Interviewer: The target is a DUF7344 domain-containing protein from Haloarcula: MNQHEQPAKTPQLSSEQLDTLLRALAAEPRRMIYTYLAEHDSATIAELTDVVVGWTKARGRATDACNWDETRTALHHRHLPVLAAAGIVSYDADQQTATLVSLPPSTAEVLATILELDGETDHGD

The starting binder is a nanobody: QLQLVESGGGLVQAGGSMRLSCAASRNHTDYVMGWHRQAPGKQRELVAKILQSYTQSADSVKGRFTISRDNTKNTVYLQMNSLKVEDTAVYYCAAYDGKTKEVYWGQGTQVTVSS

This is the structural model for those sequences.
Amino acid sequence: MNQHEQPAKTPQLSSEQLDTLLRALAAEPRRMIYTYLAEHDSATIAELTDVVVGWTKARGRATDACNWDETRTALHHRHLPVLAAAGIVSYDADQQTATLVSLPPSTAEVLATILELDGETDHGD
Amino acid sequence: QLQLVESGGGLVQAGGSMRLSCAASRNHTDYVMGWHRQAPGKQRELVAKILQSYTQSADSVKGRFTISRDNTKNTVYLQMNSLKVEDTAVYYCAAYDGKTKEVYWGQGTQVTVSS
Repeated sequence: MNQHEQPAKTPQLSSEQLDTLLRALAAEPRRMIYTYLAEHDSATIAELTDVVVGWTKARGRATDACNWDETRTALHHRHLPVLAAAGIVSYDADQQTATLVSLPPSTAEVLATILELDGETDHGD
Repeated sequence: QLQLVESGGGLVQAGGSMRLSCAASRNHTDYVMGWHRQAPGKQRELVAKILQSYTQSADSVKGRFTISRDNTKNTVYLQMNSLKVEDTAVYYCAAYDGKTKEVYWGQGTQVTVSS
């Protein structure tokens, strides 16, 4: 009650907002999707699939076979919906396009920081 | 076809630093770019990879090697610090195209770390 008249909101994240962003970027494909959309603003699921497959193939191991169709299916059914639920992207399943949501500066800084701290092998697909 | 040319290798003392460059024959901003290395008698292994500003490095080189790029020069760099004799290898630049499933490789540059 007494604090609804606070000064203009600062660009800080609540603990709940931070948890949401950390969960959204807890998978390597979702970090790749965000990285690509941060520069291109929008992309088709086919373009995003190309990016994720290329990232996987960059490991150069013969046992790291990556199926384009399986990757696309995972993006459509899991990764893009997770990013959309977190408010990071807008995913139009009919047009098969994802668009970066206009993010507050504090949110964008957190996402950029998470990407800078990332390791090569610590996250699941 | 995308062509990659590595440079910057040579002889360096342990504890020293060296920067490798990989010049691409055309724009590579949409490619995943990587550095690999192959030591004598060993299989080629990933050292670091980059997509736009997002990078990852192998655990064996984290904190010592940094991949970066300059898109105005179509060039990817590998900055190598605190070099160890175990880092001696031929270093290869690679570009990965997820759409065509092709990998483009450079010819490699030798890095030799002496004690």

Where do they meet?

Designer: On a mostly helical target surface around W55, G54 and A58, with M32 and T35 nearby and charged residues including E28, R31, R59 and D118. Numbering is sequential along each chain, not by an antibody scheme. All structures and outcomes here are computed predictions, plausible but unconfirmed by measurement.

Interviewer: Each step modifies the best design so far, the incumbent. What does Y54H+G98Y do to the starting binder?

Designer: The modelled interface improves, and both changes are kept. In CDR3, glycine 98 only grazes the target, whereas tyrosine rests against target D50 and V51. In CDR2, histidine 54 still hydrogen-bonds to target D118, swaps R31 for E28 as a partner and loses L115. This step alone cannot apportion the credit.

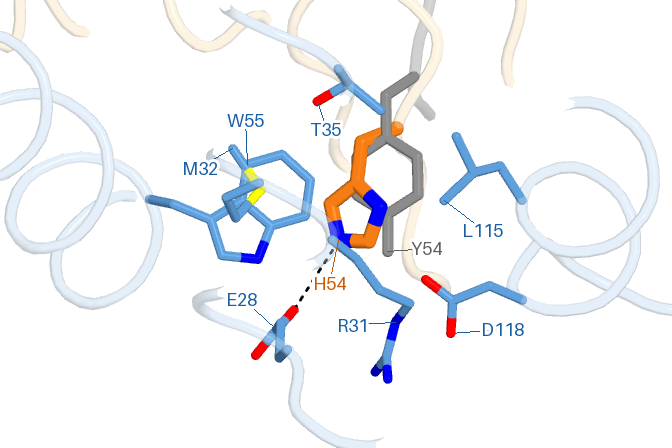
Y54H, with the old side chain gray, the new one orange, and target residues including E28, R31 and D118 blue. These views use one predicted model apiece and draw its polar contacts as dashes; the text counts only contacts that most of the models share.

Interviewer: What about L51N+S57N+Y96V?

Designer: Computed binding drops steeply, leaving no reliable pose. In the incumbent, L51 lies against target W55, Y96 covers target G54 and A58, and S57 has no lasting contact. Losing nonpolar coverage is a likely cause, though no single change can be blamed.

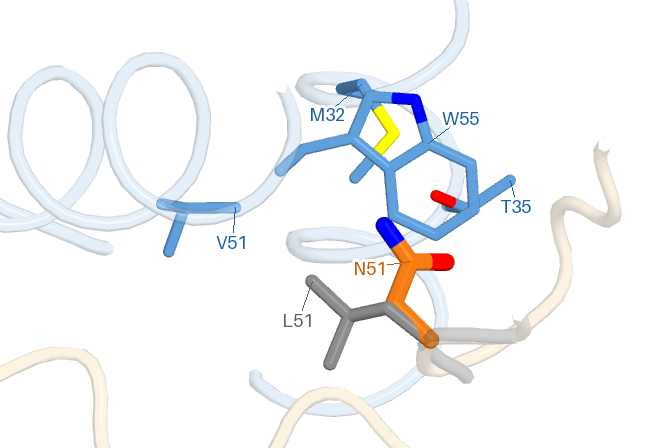
L51N overlaid on the incumbent's pose, with target M32, T35, V51 and W55.

Interviewer: And K49F+H54L?

Designer: The pair is computed to be highly unfavorable, and the binder cannot be placed with confidence. Binder K49 hydrogen-bonds to the backbone of target W55, and binder H54 to target E28 and D118. Neither hydrophobic replacement can make those bonds.

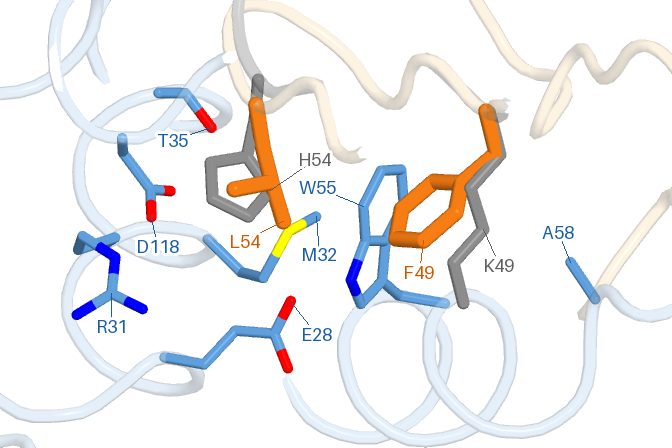
K49F+H54L overlaid on the incumbent's pose, near target E28, W55, A58 and D118.

Interviewer: How does Q52F fare?

Designer: Computed binding goes up, so F52 joins the incumbent. This CDR2 position keeps target T35 and E39 and adds Y36 and H40, while binder H54 settles against target D118. A broad ring probably covers this stretch of helix better than glutamine does.

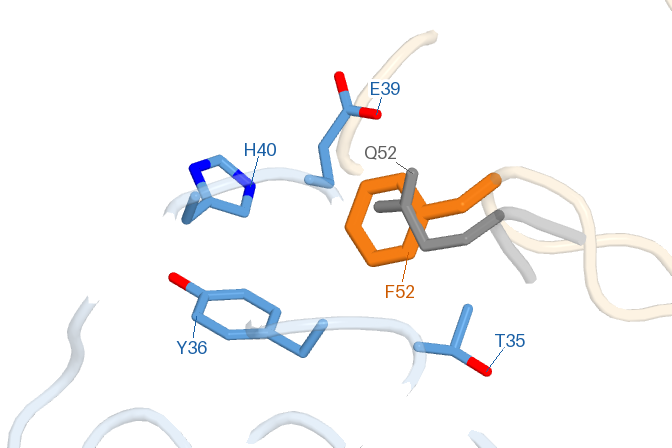
Q52F beside target T35, Y36, E39 and H40.

Interviewer: What happens with Y96R in CDR3?

Designer: The predicted effect is strongly negative, with no dependable pose. The tyrosine lies over target G54 and A58, whose small size leaves room for a flat ring against the helix. A flexible, charged arginine presumably suits that surface poorly.

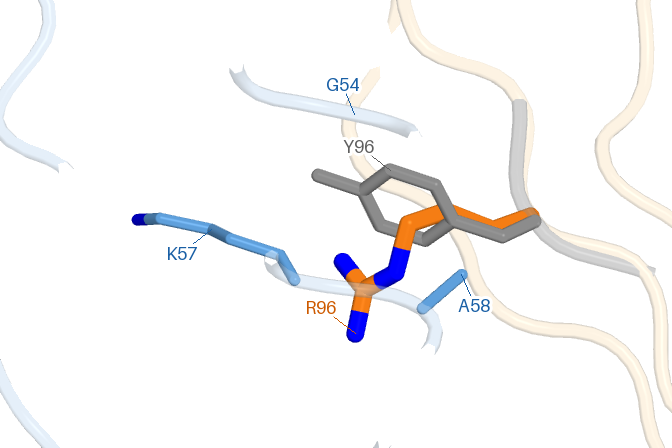
Y96R superimposed on the incumbent's pose, with target G54, K57 and A58.

Interviewer: And V32L+Y96F?

Designer: The modelled interface deteriorates. Leucine 32, in CDR1, touches target W55 and A58 just as valine does, while phenylalanine 96 keeps target G54 but loses A58. The missing hydroxyl, the differently shaped leucine or both could be responsible.

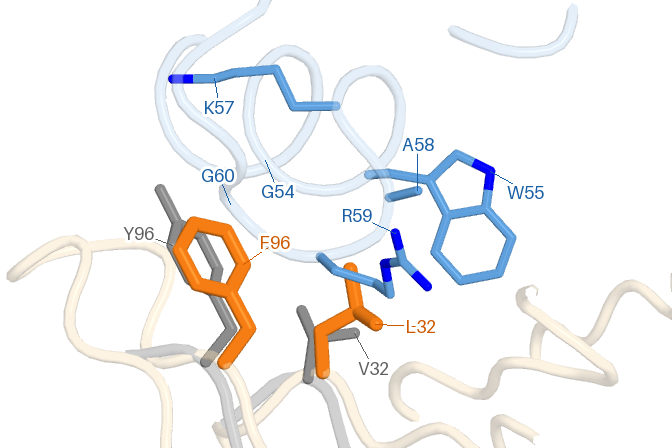
V32L+Y96F with target G54, W55, K57 and A58.

Interviewer: What comes of V32N+K49N+Y96G?

Designer: Computed binding falls sharply, and no convincing pose emerges. In the incumbent, these side chains together cover target G54, W55, A58 and R59. Short polar residues and a glycine probably strip away much of that packing, but their separate effects are unknown.

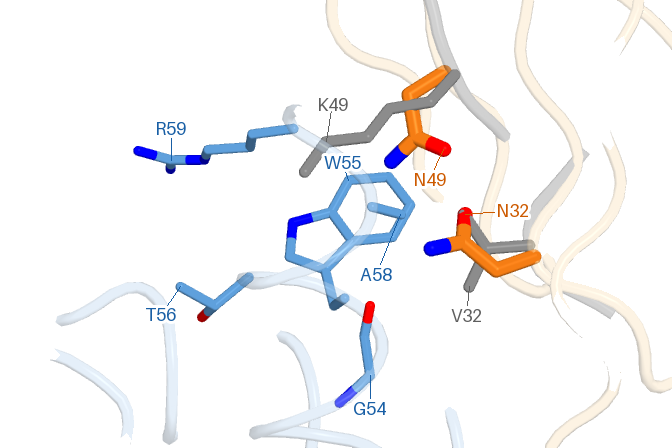
V32N and K49N overlaid on the incumbent's pose, near target G54, W55, A58 and R59.

Interviewer: What does K49F do alone?

Designer: It is computed to be very unfavorable, again without a trustworthy pose. This CDR2 lysine sits close to the like charge of target R59, so replacing it might look helpful. But it also packs along target W55 and A58 and donates a hydrogen bond to the W55 backbone. That slender shape and polar tip seem to outweigh any repulsion.

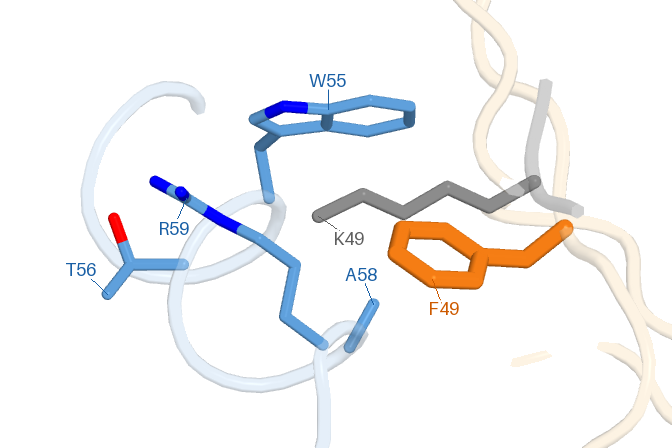
K49F with target W55, T56, A58 and R59.

Interviewer: How about H54Y, a return to the starting residue?

Designer: The predicted effect is positive, and tyrosine is carried forward. It retains histidine's hydrogen bond to target D118, adds one to R31, and extends the packing beyond M32 and W55 to R31, T35 and L115. This suggests that the first step's gain comes from G98Y.

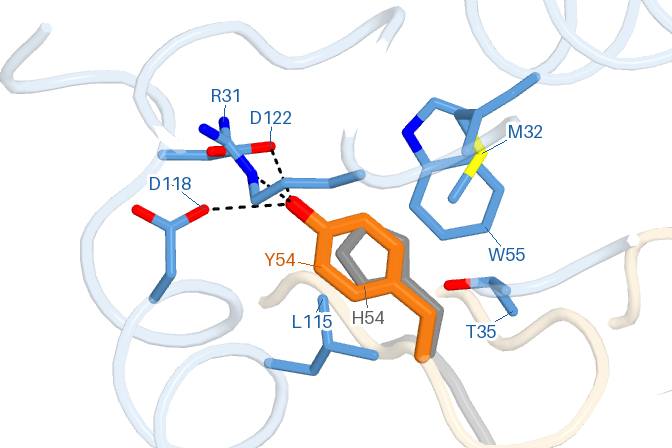
H54Y among target R31, M32, T35, W55, L115 and D118.

Interviewer: What is the result of V32I+S53R+V103F?

Designer: The modelled interface improves, making this the incumbent. Isoleucine 32 adds target G54 to W55 and A58. In CDR3, phenylalanine 103 reaches target A58 and G60, where valine has no stable contact. Arginine 53, in CDR2, merely brushes target A112 and E116, and binder Q56 loses its packing against target W55. Added nonpolar contact is a plausible explanation, though the changes come together.

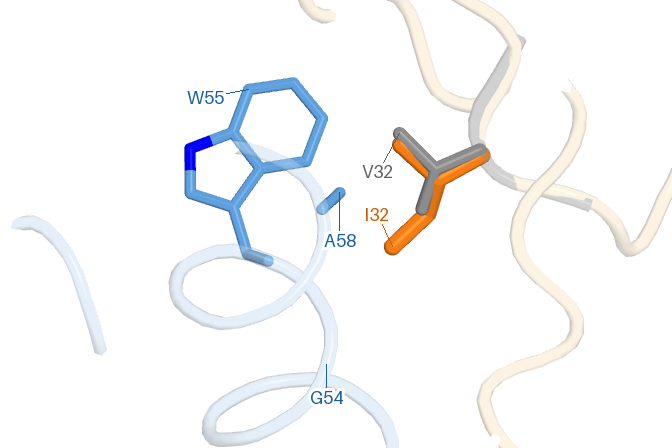
V32I beside target G54, W55 and A58.

Interviewer: And I32P?

Designer: Computed binding goes down a long way. Proline keeps target G54 and W55 but loses A58. Binder Y54, Y96 and Y98 also lose packing against target R31, A58 and Y36, respectively, although binder H36, K49 and Q56 gain contacts. Proline's constrained backbone may disturb how the loops sit.

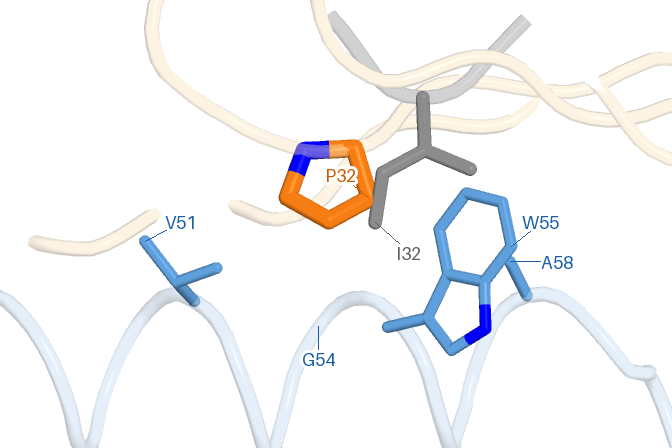
I32P with target V51, G54, W55 and A58.

Interviewer: What does Y54F do?

Designer: It is computed to be unfavorable. The ring still meets target M32, W55 and D118 and now touches E28, but it leaves T35 and L115, and the hydrogen bonds to R31 and D118 disappear. The hydroxyl apparently helps anchor the ring.

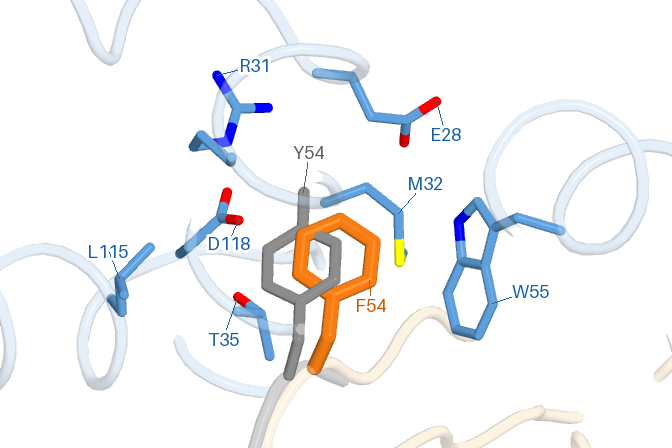
Y54F among target E28, R31, M32, W55 and D118.

Interviewer: And Y98Q?

Designer: The modelled interface deteriorates badly. Tyrosine spans target Y36, D50 and V51, while glutamine reaches only V51. Binder Y96 also loses target A58, and binder F103 loses target G60, so the ring may help seat CDR3 as a whole.

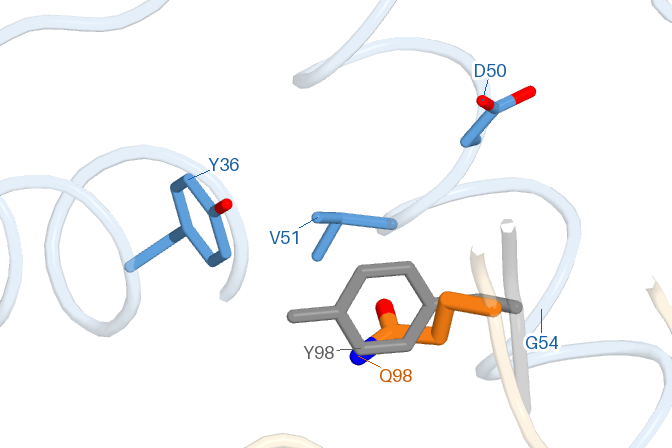
Y98Q with target Y36, D50, V51 and G54.

Interviewer: How does R53G compare?

Designer: Computed binding is essentially unchanged, and the incumbent stays. Only glancing contacts with target A112 and E116 are lost. The earlier joint gain therefore probably owes more to I32, F103 or both.

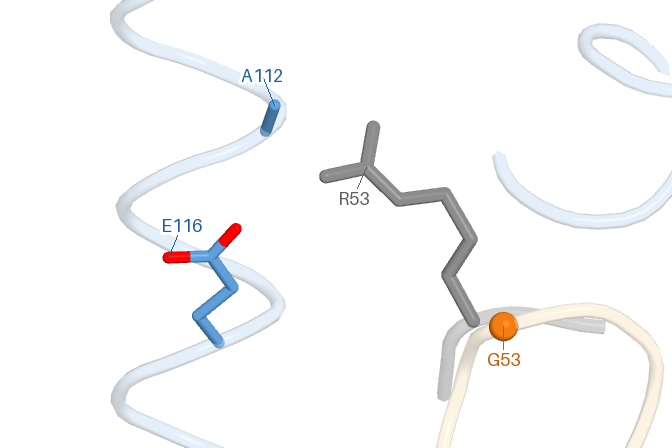
R53G near target A112 and E116.

Interviewer: What about glycine next door, Y54G?

Designer: Here the predicted effect is severely negative. The hydrogen bonds to target R31 and D118 vanish along with all the ring's packing. The binder shifts, and its D30 and Y98 lose their hold on target H40 and Y36, respectively. Tyrosine 54 seems to help set the whole orientation.

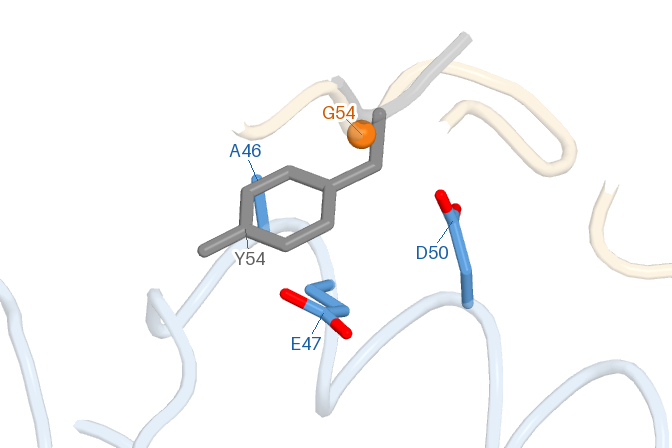
Y54G, with the incumbent overlaid on the variant's pose and target A46, E47 and D50 drawn.

Interviewer: And R53N?

Designer: The predicted effect is about neutral, so arginine remains. Asparagine trades faint contact with target A112 and E116 for an equally faint touch on T35.

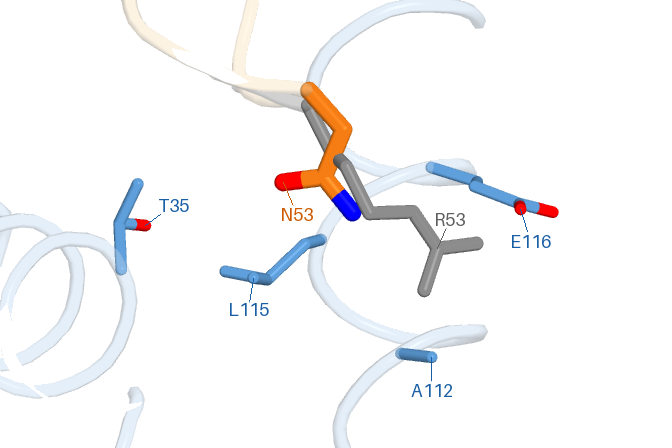
R53N with target T35, A112, L115 and E116.

Interviewer: What about a ring there, R53F?

Designer: Computed binding holds roughly level, and the change is not kept. Phenylalanine finds no consistent partner. Binder Q56 picks up contacts with target W55 and D122, without evident benefit.

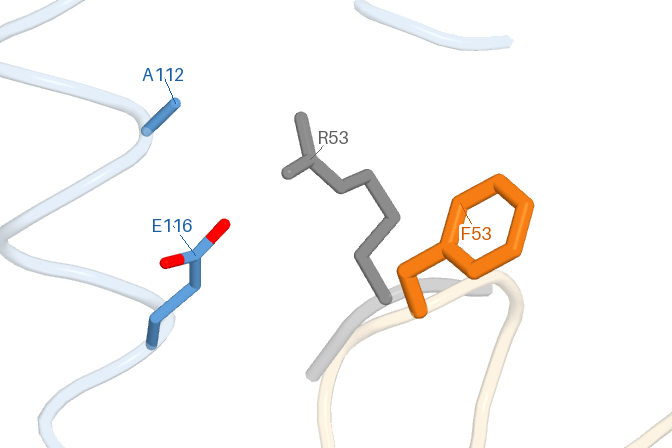
R53F near target A112 and E116.

Interviewer: How does L51V+R53Y+Y54M turn out?

Designer: Computed binding goes down. Valine 51 still touches target W55, tyrosine 53 meets target T35, and binder T29 gains target E39. Methionine 54, however, holds only target R31 and M32, without hydrogen bonds. That loss is the likeliest cause, though a smaller residue at 51 may contribute.

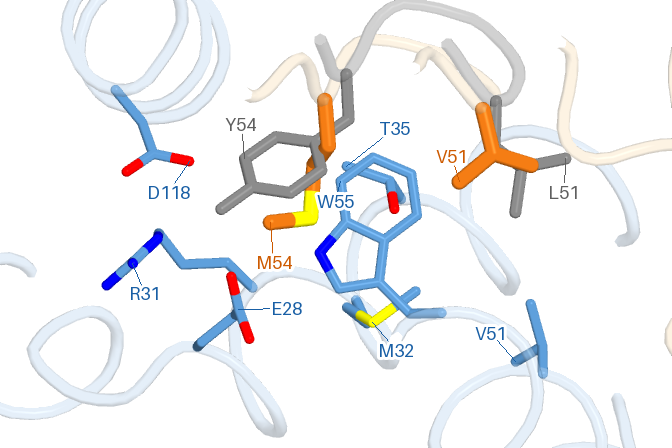
L51V and Y54M among target R31, M32, T35, W55 and D118.

Interviewer: And Q56E in CDR2?

Designer: The modelled interface is about as good as before, so the incumbent stands. Where glutamine only skims the surface, glutamate hydrogen-bonds to target W55 and forms a salt bridge with R59. It also approaches the negative charge of target E28, which may cancel those gains.

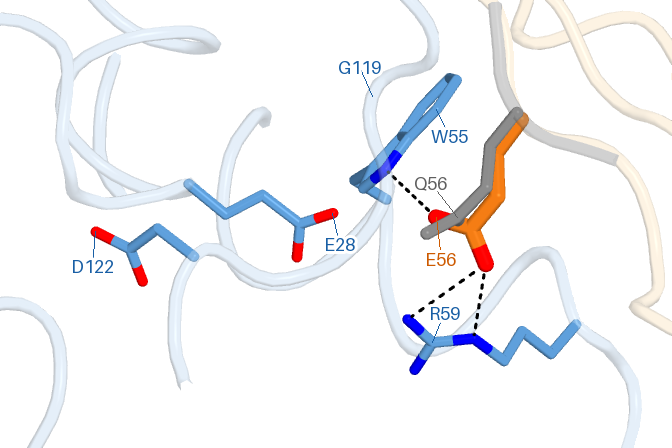
Q56E with target E28, W55, R59, G119 and D122.

Interviewer: Which design ranks highest overall?

Designer: The one carrying V32I+Q52F+S53R+G98Y+V103F. Its interface is confidently predicted, and its computed binding is far above the start's. Its sequence is: QLQLVESGGGLVQAGGSMRLSCAASRNHTDYIMGWHRQAPGKQRELVAKILFRYTQSADSVKGRFTISRDNTKNTVYLQMNSLKVEDTAVYYCAAYDYKTKEFYWGQGTQVTVSS

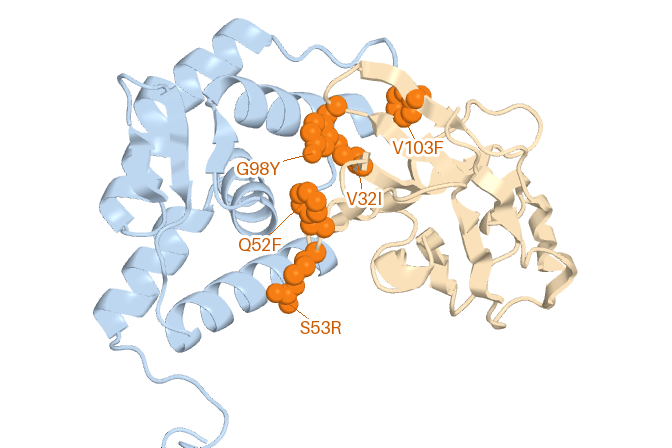
The whole final complex, with the target pale blue, the binder pale orange, and side chains that differ from the start as orange spheres.

Interviewer: So what does this target want from a binder?

Designer: The predictions favor aromatic rings spread over its helices, held by well-placed hydrogen bonds. Binder position 54 does best with tyrosine, which packs against target M32 and W55 while bonding to R31 and D118. Tyrosine is also favored at 96, over target G54 and A58, and at 98, against target Y36, D50 and V51. Phenylalanine suits 52, along target T35, Y36 and E39, and lysine suits 49, reaching the target W55 backbone. Binder I32, L51 and F103 add nonpolar coverage, though their individual worth is less certain.

Position 53 tolerates very different side chains, and 56 accepts glutamine or glutamate. The predictions argue against proline at 32, phenylalanine at 49, removing the hydroxyl at 54, and trading the interface tyrosines for small or flexible residues.